User: What surface of PasA, from Teredinibacter turnerae, does this minibinder cover?

Target: MADNMAVRVDEHLLFAQLLLADGARSACLDGTHPQTQRAYLQAVILQLDLALVCYCGEISGAKPSSDVLGALAADIPEPGEDSRLSELRELQRNESSWLAQLGRFTNQIRKGQAPRPSPEHEASANFIAVSGATGDFWSEASLESIENIRSCLVRCIANQRDLAQEY

Starting binder: SPEKTILKGLLVLLDDRVSEEKLEEEREELKKVIEELEKKMEEIKDGDPVERLEARGLYNAARRYYEEISEAIEERRAAR

This is the structural model for those sequences.
Amino acid sequence: MADNMAVRVDEHLLFAQLLLADGARSACLDGTHPQTQRAYLQAVILQLDLALVCYCGEISGAKPSSDVLGALAADIPEPGEDSRLSELRELQRNESSWLAQLGRFTNQIRKGQAPRPSPEHEASANFIAVSGATGDFWSEASLESIENIRSCLVRCIANQRDLAQEY
Amino acid sequence: SPEKTILKGLLVLLDDRVSEEKLEEEREELKKVIEELEKKMEEIKDGDPVERLEARGLYNAARRYYEEISEAIEERRAAR
């Protein structure tokens, strides 16, 4: 299980990298269909989510939840939780983190809904000034913002593996 | 670029109508990428863990697609 999961982590991270590179090339071509960039962004987000699912399986040695980002946010950690999972949990629960941002993107994709602003009728001007994460999902999803998430995830996994002496 | 070559390898494997000549061309390009990545992985073995992770991912994919293309070539030769 753990060895197979590590290979799957690396493969999903590679696919995210390849899709981002091809999406950037495609953005420079004339005649590209307007939905092509959205397709690339969704594909990358899904690969990053799958990489994280597999990575949690690599850490635990067990089959993780298919909604690992929701579980990190909501579940009560068991005593003696692996420090790598604890770090991910702290990130996910920090609304301004790259991991929390990934969670919001994957949640919107899984629901199959178009990006929408909050349905609340409160003073949205203050809300907008504080956070862009609650605005139109597709207006916030860009090659740059998704590449930042990919880079942070790769860094997190690579550093955690080094400390765990995965040799 | 290694990324482009690896993606082309995957696409060639997904299309069972690709000629044996095209399969051999892509396999040769993958061989060059594998050799380049082997050199790079040795150069960075004590370096940035992100670079090591990304290079290993590319290397593993290139080797897997090289092997699968080699199998596809052998299957076509056995069928002739």
């Amino acid at each position: 299980m753990a060895d197979n999961m590590a290979v799957r982590v690396d493969e999903h991270l590679l696919f995210a990298q390849l899709l981002l590179a091809d999406g950037a090339r495609s953005a420079c071509l004339d005649g590209t269909h307007p939905q092509t960039q959205r397709a690339y962004l969704q594909a990358v987000i899904l690969q990053l989510d799958l990489a994280l699912v597999c990575y949690c399986g690599e850490i635990s040695g067990a089959k993780p939840s298919s909604d690992v980002l929701g579980a990190l946010a909501a579940d009560i950690p068991e005593p003696g939780e692996d420090s790598r999972l604890s770090e991910l949990r702290e990130l996910q629960r920090n609304e301004s983190s790259w991991l929390a941002q990934l969670g919001r993107f994957t949640n919107q994709i899984r629901k199959g809904q178009a990006p929408r602003p909050s349905p609340e009728h409160e003073a949205s001007a203050n809300f907008i000034a504080v956070s862009g994460a609650t605005g139109d999902f597709w207006s916030e999803a860009s090659l740059e913002s998704i590449e930042n998430i990919r880079s942070c995830l790769v860094r997190c996994i690579a550093n955690q593996r080094d400390l765990a002496q995965e040799y | 670029s290694p990324e482009k070559t690896i993606l082309k390898g995957l696409l060639v494997l997904l299309d069972d109508r690709v000629s044996e000549e095209k399969l051999e061309e892509e396999r040769e390009e993958l061989k060059k990428v594998i050799e380049e990545l082997e050199k790079k992985m040795e150069e960075i073995k004590d370096g940035d863990p992100v670079e090591r992770l990304e290079a290993r991912g590319l290397y593993n994919a290139a080797r897997r697609y090289y092997e699968e293309i080699s199998e596809a070539i052998e299957e076509r030769r056995a069928a002739r």

Reply: A helical patch where the target's hydrophobic Leu13, Leu14, Leu18 and Val154 lie among charged residues such as Glu11, Arg150 and Asp162. The binder meets it mainly with its third helix. All structures and binding outcomes here come from modeling, not measurement. Each step mutates the parent, meaning the best binder so far.

User: Do proline 49 to lysine and arginine 64 to lysine leave binding better or worse?

Reply: Far worse, by prediction. In the parent, Pro49 rests on the target's Ala158 and Arg64 forms a salt bridge with its Glu11. The variant has no reliable placement, so contacts cannot explain the loss.

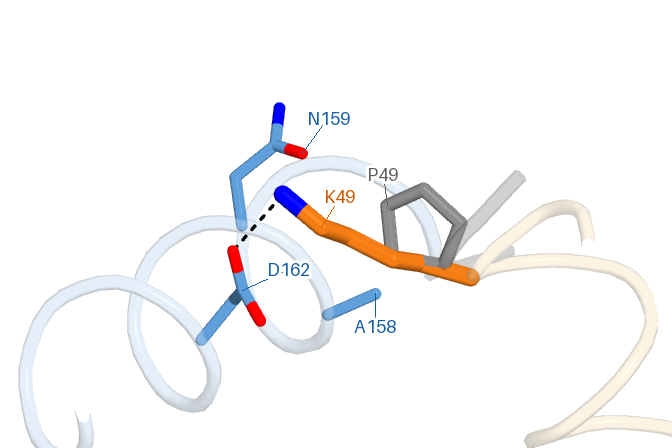
Proline 49 to lysine, old side chain gray and new orange, with the target's Ala158, Asn159 and Asp162 in blue. Only one of the repeated predictions is pictured each time, with dashes for its possible hydrogen bonds; the text follows the consensus of the predictions, so the two can differ.

User: With proline 49 to lysine, alanine 61 to isoleucine and arginine 64 to lysine, is binding less or more avid?

Reply: Far more avid in the model, making this the parent. Ala61 only grazes the target's Leu14, whereas Ile61 lies against Asp10, Glu11 and Leu14. Lys49 forms a salt bridge with the target's Asp162, and Lys64 keeps the one with Glu11 while touching Val7. The binder's Tyr65 gains a hydrogen bond to Glu11, though its Glu3 loses one to Gln17. Only Ile61 separates this variant from the previous one, so it makes the difference alongside these lysines, probably by filling space that alanine leaves empty.

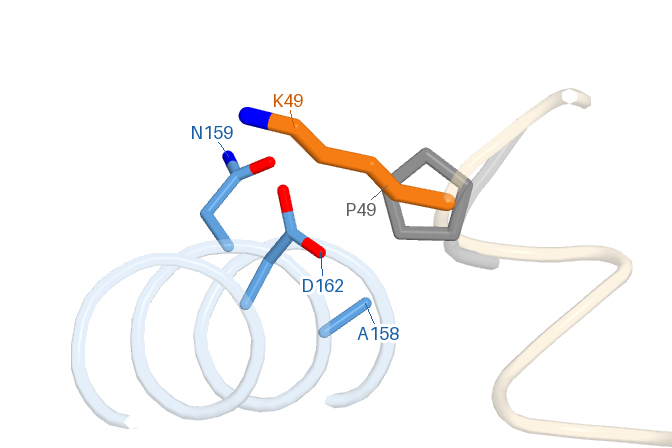
Proline 49 to lysine, beside the target's Ala158, Asn159 and Asp162.

User: Should leucine 10 to serine, valine 50 to tryptophan and isoleucine 61 to asparagine go into affinity maturation?

Reply: No, they seem to undermine predicted binding severely. The parent's Leu10 covers the target's Phe15, Val50 meets Val154 and Arg155, and Ile61 meets Leu14. The variant finds no dependable position. Polar replacements may sacrifice hydrophobic packing, and tryptophan may be too large.

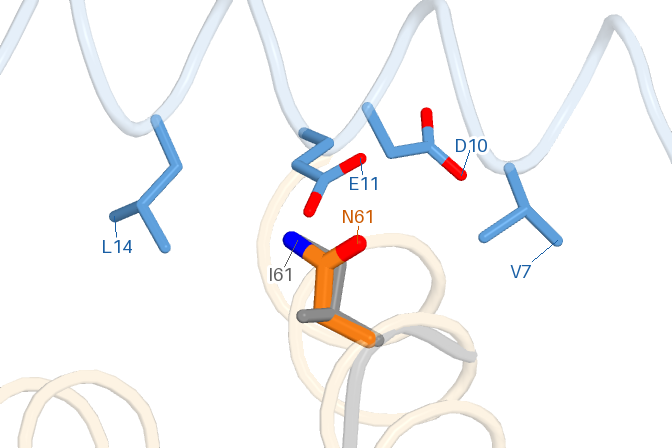
Isoleucine 61 to asparagine, overlaid on the parent's pose near the target's Asp10, Glu11 and Leu14.

User: Would glutamate 3 to methionine with lysine 49 to aspartate keep, gain or lose binding?

Reply: It is expected to lose a great deal. Glu3, in the first helix, lies against the target's Leu14 and Leu18, and Lys49 pairs with its Asp162. No convincing complex emerges. Aspartate might repel Asp162, though methionine could share the blame.

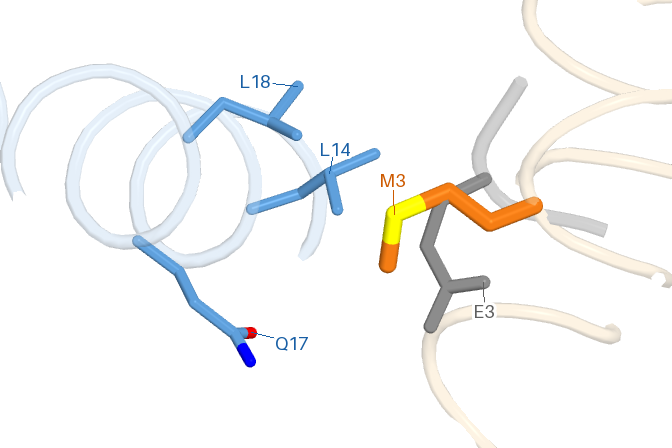
Glutamate 3 to methionine, near the target's Leu14, Gln17 and Leu18.

User: Do glutamate 54 to tyrosine, glycine 57 to proline and leucine 58 to glutamine help or hurt?

Reply: They are predicted to hurt badly. Glu54 and Gly57 only brush the target's Val154 and Asp10, while Leu58 sits on its Leu14. The variant's placement is uncertain, but proline could distort the third helix, and glutamine is a poor partner for leucine.

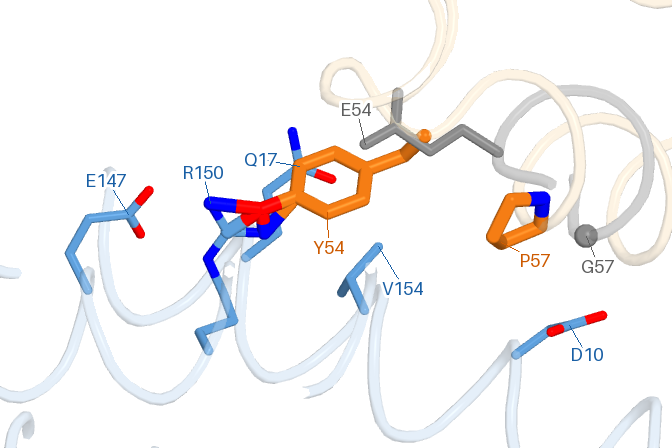
Glutamate 54 to tyrosine and glycine 57 to proline, near the target's Asp10, Arg150 and Val154.

User: Do arginine 52 to tyrosine and leucine 58 to methionine reduce affinity?

Reply: Yes, computed affinity falls sharply. Arg52 forms a salt bridge with the target's Asp162 and Leu58 touches its Leu14; neither replacement holds a lasting contact. The binder's Lys49, Val50 and Leu53 also lose packing, although Glu54 settles onto the target's Val154. Losing both a charge pair and a hydrophobic fit plausibly loosens the helix.

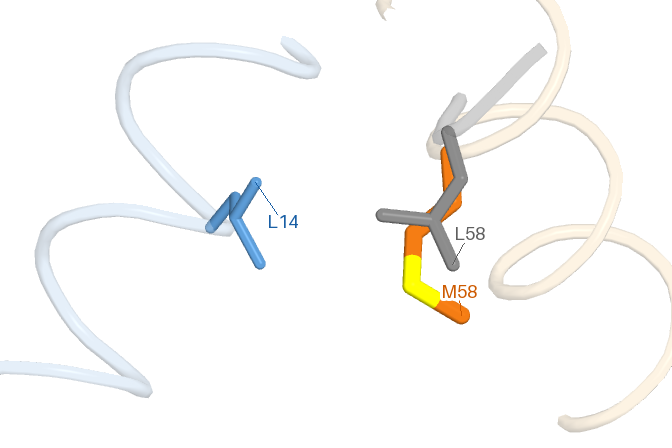
Leucine 58 to methionine, beside the target's Leu14.

User: Is binding better or worse with glutamate 3 to aspartate, isoleucine 6 to leucine and glutamate 54 to alanine?

Reply: Much worse, the model suggests. Glu3 rests on the target's Leu14 and Leu18, while Ile6 and Glu54 hardly reach Leu14 and Val154. Aspartate may be too short, but without a trustworthy complex the size of the loss is unexplained.

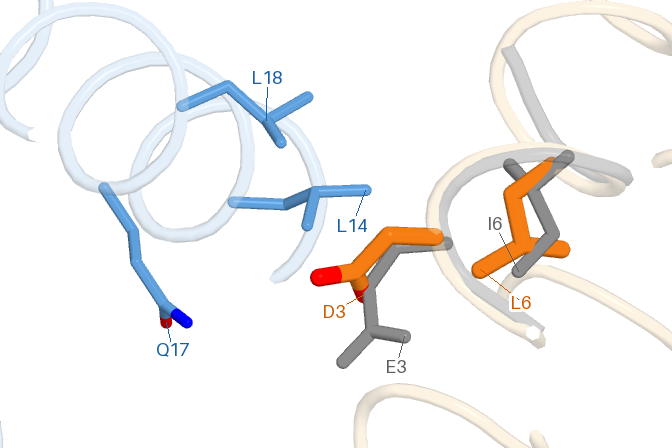
Glutamate 3 to aspartate and isoleucine 6 to leucine, near the target's Leu14, Gln17 and Leu18.

User: Does the variant with arginine 52 to asparagine, asparagine 60 to leucine and isoleucine 61 to leucine bind less or more avidly?

Reply: Far less avidly, as modeled, and it adopts no clear position. Asparagine lacks the charge Arg52 offers the target's Asp162. Leucine would bring a nonpolar group near the target's Asp10, which Asn60 skims, and would reshape Ile61's fit against Leu14. Any of these could matter.

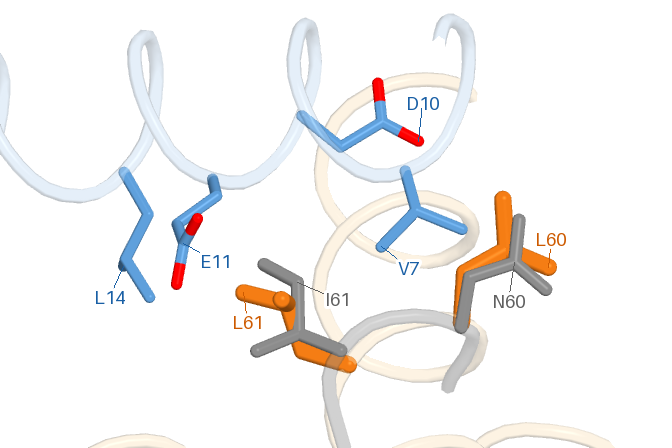
Asparagine 60 to leucine and isoleucine 61 to leucine, near the target's Val7, Asp10, Glu11 and Leu14.

User: Are lysine 49 to tyrosine and isoleucine 61 to tyrosine worth taking into maturation?

Reply: No, predicted binding suffers heavily, with no credible docking. Tyrosine cannot reproduce Lys49's salt bridge to the target's Asp162, and its ring may be too bulky for Ile61's place against Asp10, Glu11 and Leu14.

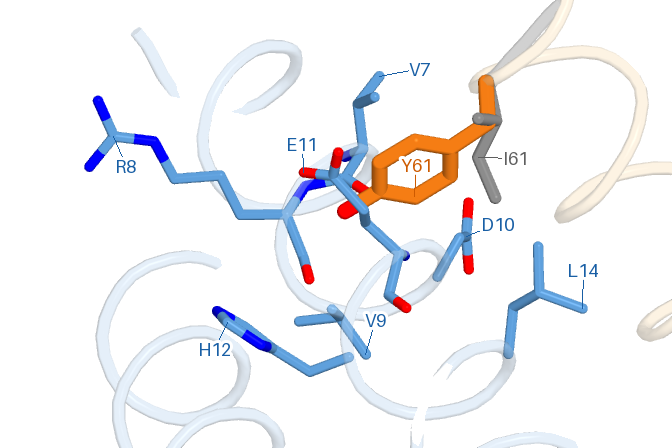
Isoleucine 61 to tyrosine, superimposed on the parent's pose near the target's Asp10, Glu11 and Leu14.

User: Is binding kept, gained or lost with leucine 53 to methionine, arginine 56 to asparagine and isoleucine 61 to tyrosine?

Reply: Much of it is predicted to be lost. Leu53 lies on the target's Ile157 and Ala158, Arg56 has no regular partner, and the variant cannot be placed reliably. Tyr61 recurs from the previous step, making crowding there a suspect, though it never appears alone.

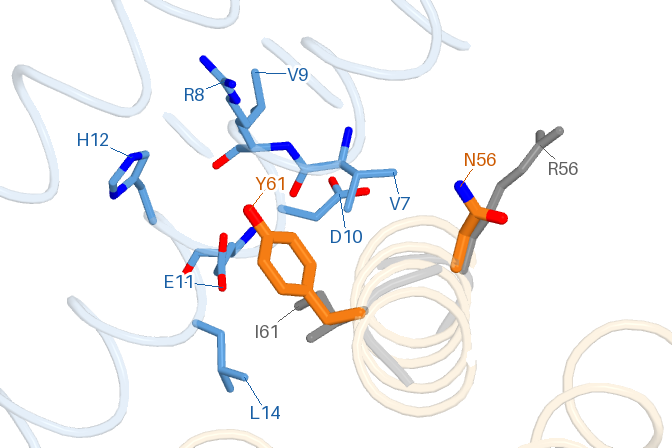
Isoleucine 61 to tyrosine and arginine 56 to asparagine, overlaid on the parent's pose near the target's Asp10, Glu11 and Leu14.

User: Do lysine 49 to proline, leucine 58 to aspartate and tyrosine 65 to phenylalanine help or hurt?

Reply: They hurt greatly in the prediction, leaving no well-defined complex. Proline gives up the salt bridge to the target's Asp162, aspartate would put charge against its Leu14, and phenylalanine lacks the hydroxyl for bonding to its Glu11. Their shares cannot be separated.

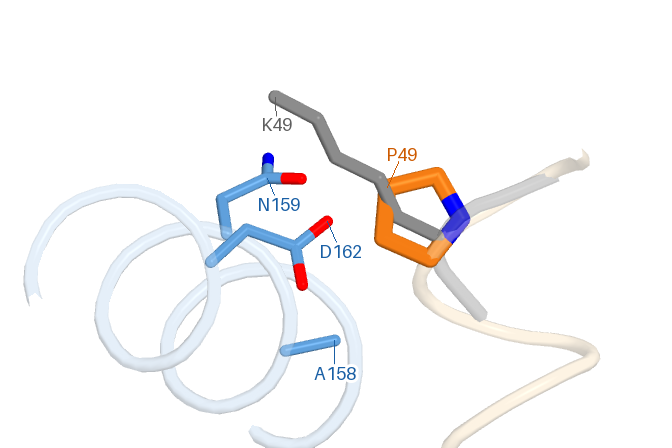
Lysine 49 to proline, beside the target's Ala158, Asn159 and Asp162.

User: Do valine 50 to leucine, leucine 58 to isoleucine and asparagine 60 to aspartate lower affinity?

Reply: Yes, expected affinity drops steeply, and the placement is doubtful. Val50's fit against the target's Val154 and Arg155, or Leu58's against Leu14, may depend on exact shape. Aspartate at 60 could also repel the target's nearby Asp10.

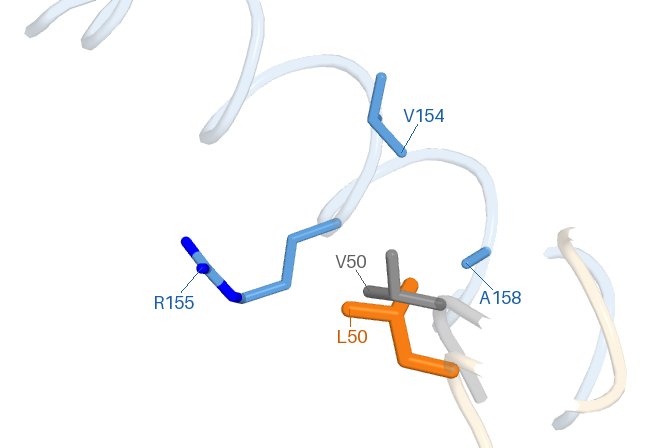
Valine 50 to leucine, near the target's Val154, Arg155 and Ala158.

User: Tell me how the variant with valine 12 to alanine and isoleucine 44 to valine binds compared with the parent.

Reply: Better, by prediction, so this becomes the parent. These positions, in the first and second helices, hold no steady target contact before or after. Smaller side chains might adjust the binder's own packing, but the interface offers no explanation.

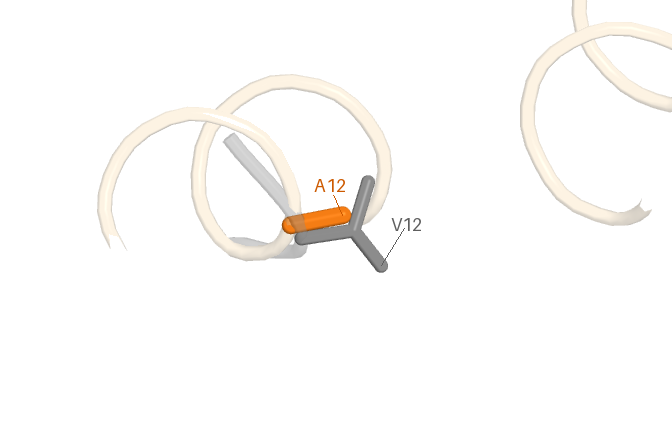
Valine 12 to alanine, with no target residue close enough to draw.

User: With valine 18 to alanine and glycine 47 to alanine, is binding less or more avid?

Reply: About equally avid in the model, so the parent stays. Both are loop positions that engage the target in neither version, which may explain the tolerance.

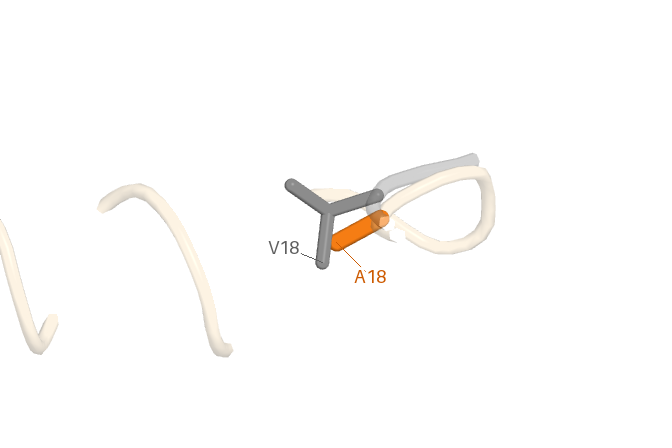
Valine 18 to alanine, with no target residue nearby.

User: Should valine 18 to alanine, glycine 47 to alanine and alanine 72 to glutamate go into maturation?

Reply: They are optional; predicted binding seems unaffected, and the parent stays. Like the loop residues, position 72 in the third helix has no stable target partner before or after, so its new charge apparently matters little.

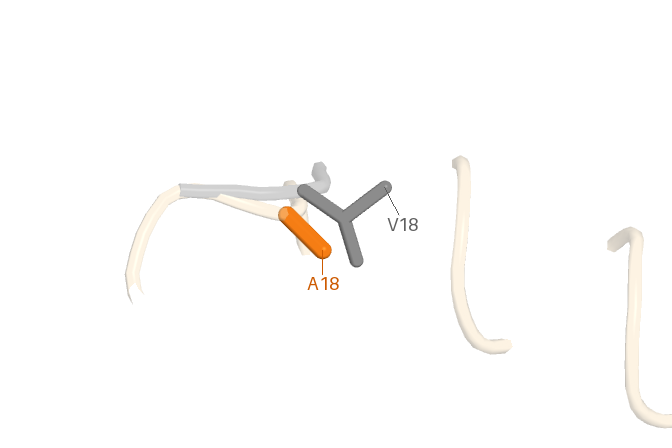
Valine 18 to alanine, with no target residue within drawing range.

User: Would lysine 64 to asparagine, tyrosine 65 to arginine and glutamate 68 to tyrosine keep, gain or lose binding?

Reply: A large loss is expected. Asn64 still touches the target's Val7 but gives up the salt bridge with Glu11. Arg65 forms its own with Glu11, replacing tyrosine's hydrogen bond and packing. Tyr68 newly reaches the target's Met1, while the binder's Leu10 leaves Phe15. The new contacts apparently do not compensate.

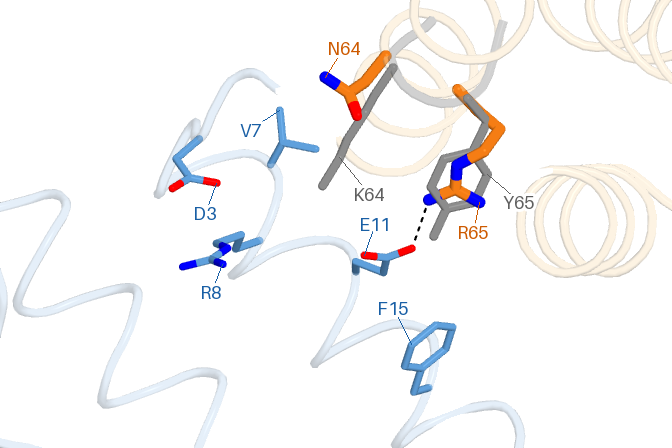
Lysine 64 to asparagine and tyrosine 65 to arginine, near the target's Val7, Glu11 and Phe15.

User: Do valine 18 to alanine, leucine 53 to phenylalanine and alanine 55 to valine help or hurt?

Reply: They are predicted to help and are carried forward. Leu53 touches the target's Ile157 and Ala158; Phe53 also reaches Leu13, Val154 and Arg161. Meanwhile, the binder's Lys49 leaves Asn159 and its Val50 leaves Val154. Positions 18 and 55 remain without steady target contacts. The broader ring covering a largely hydrophobic patch is the likeliest cause, though no variant isolates it.

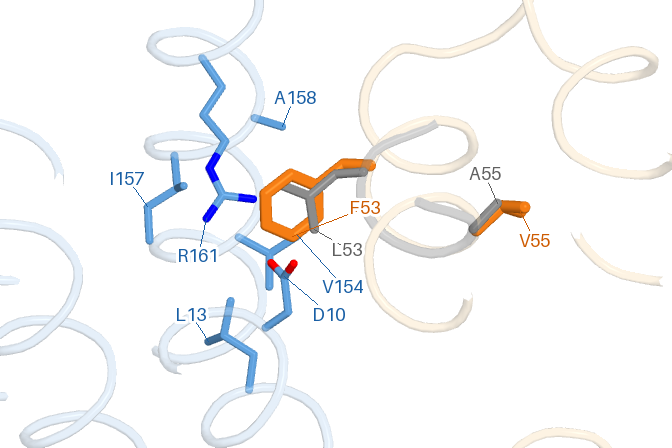
Leucine 53 to phenylalanine and alanine 55 to valine, near the target's Leu13, Val154, Ile157, Ala158 and Arg161.

User: Which design is best overall?

Reply: That last variant, predicted to bind far better than the start, with a confidently modeled interface. It carries Ala12, Ala18, Val44, Lys49, Phe53, Val55, Ile61 and Lys64.

Final binder: SPEKTILKGLLALLDDRASEEKLEEEREELKKVIEELEKKMEEVKDGDKVERFEVRGLYNIARKYYEEISEAIEERRAAR

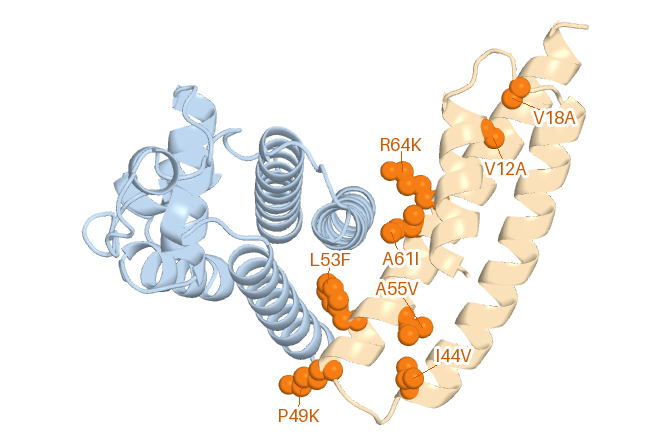
The final complex, target pale blue and binder pale orange, with side chains that differ from the start as orange spheres.

User: What does this target want from a binder?

Reply: The predictions favor well-fitted hydrophobic side chains along the third helix: Ile61, the best-supported choice, and Leu58 against the target's Leu14, Phe53 between its Leu13 and Ile157, and compact Val50 against its Arg155. From the first helix, Leu10 covers the target's Phe15, and Glu3 and Leu7 meet its Leu18.

They also favor positive or hydrogen-bonding partners for the target's acids: Arg52 and Lys49 by Asp162, Lys64 and Tyr65 at Glu11, and Asn60 at Asp10.

Since mutations come in groups, the cautions are inferences: avoid negative charge facing those acids, polar replacements on hydrophobic contacts, proline in the middle of the third helix, and a bulky ring at 61.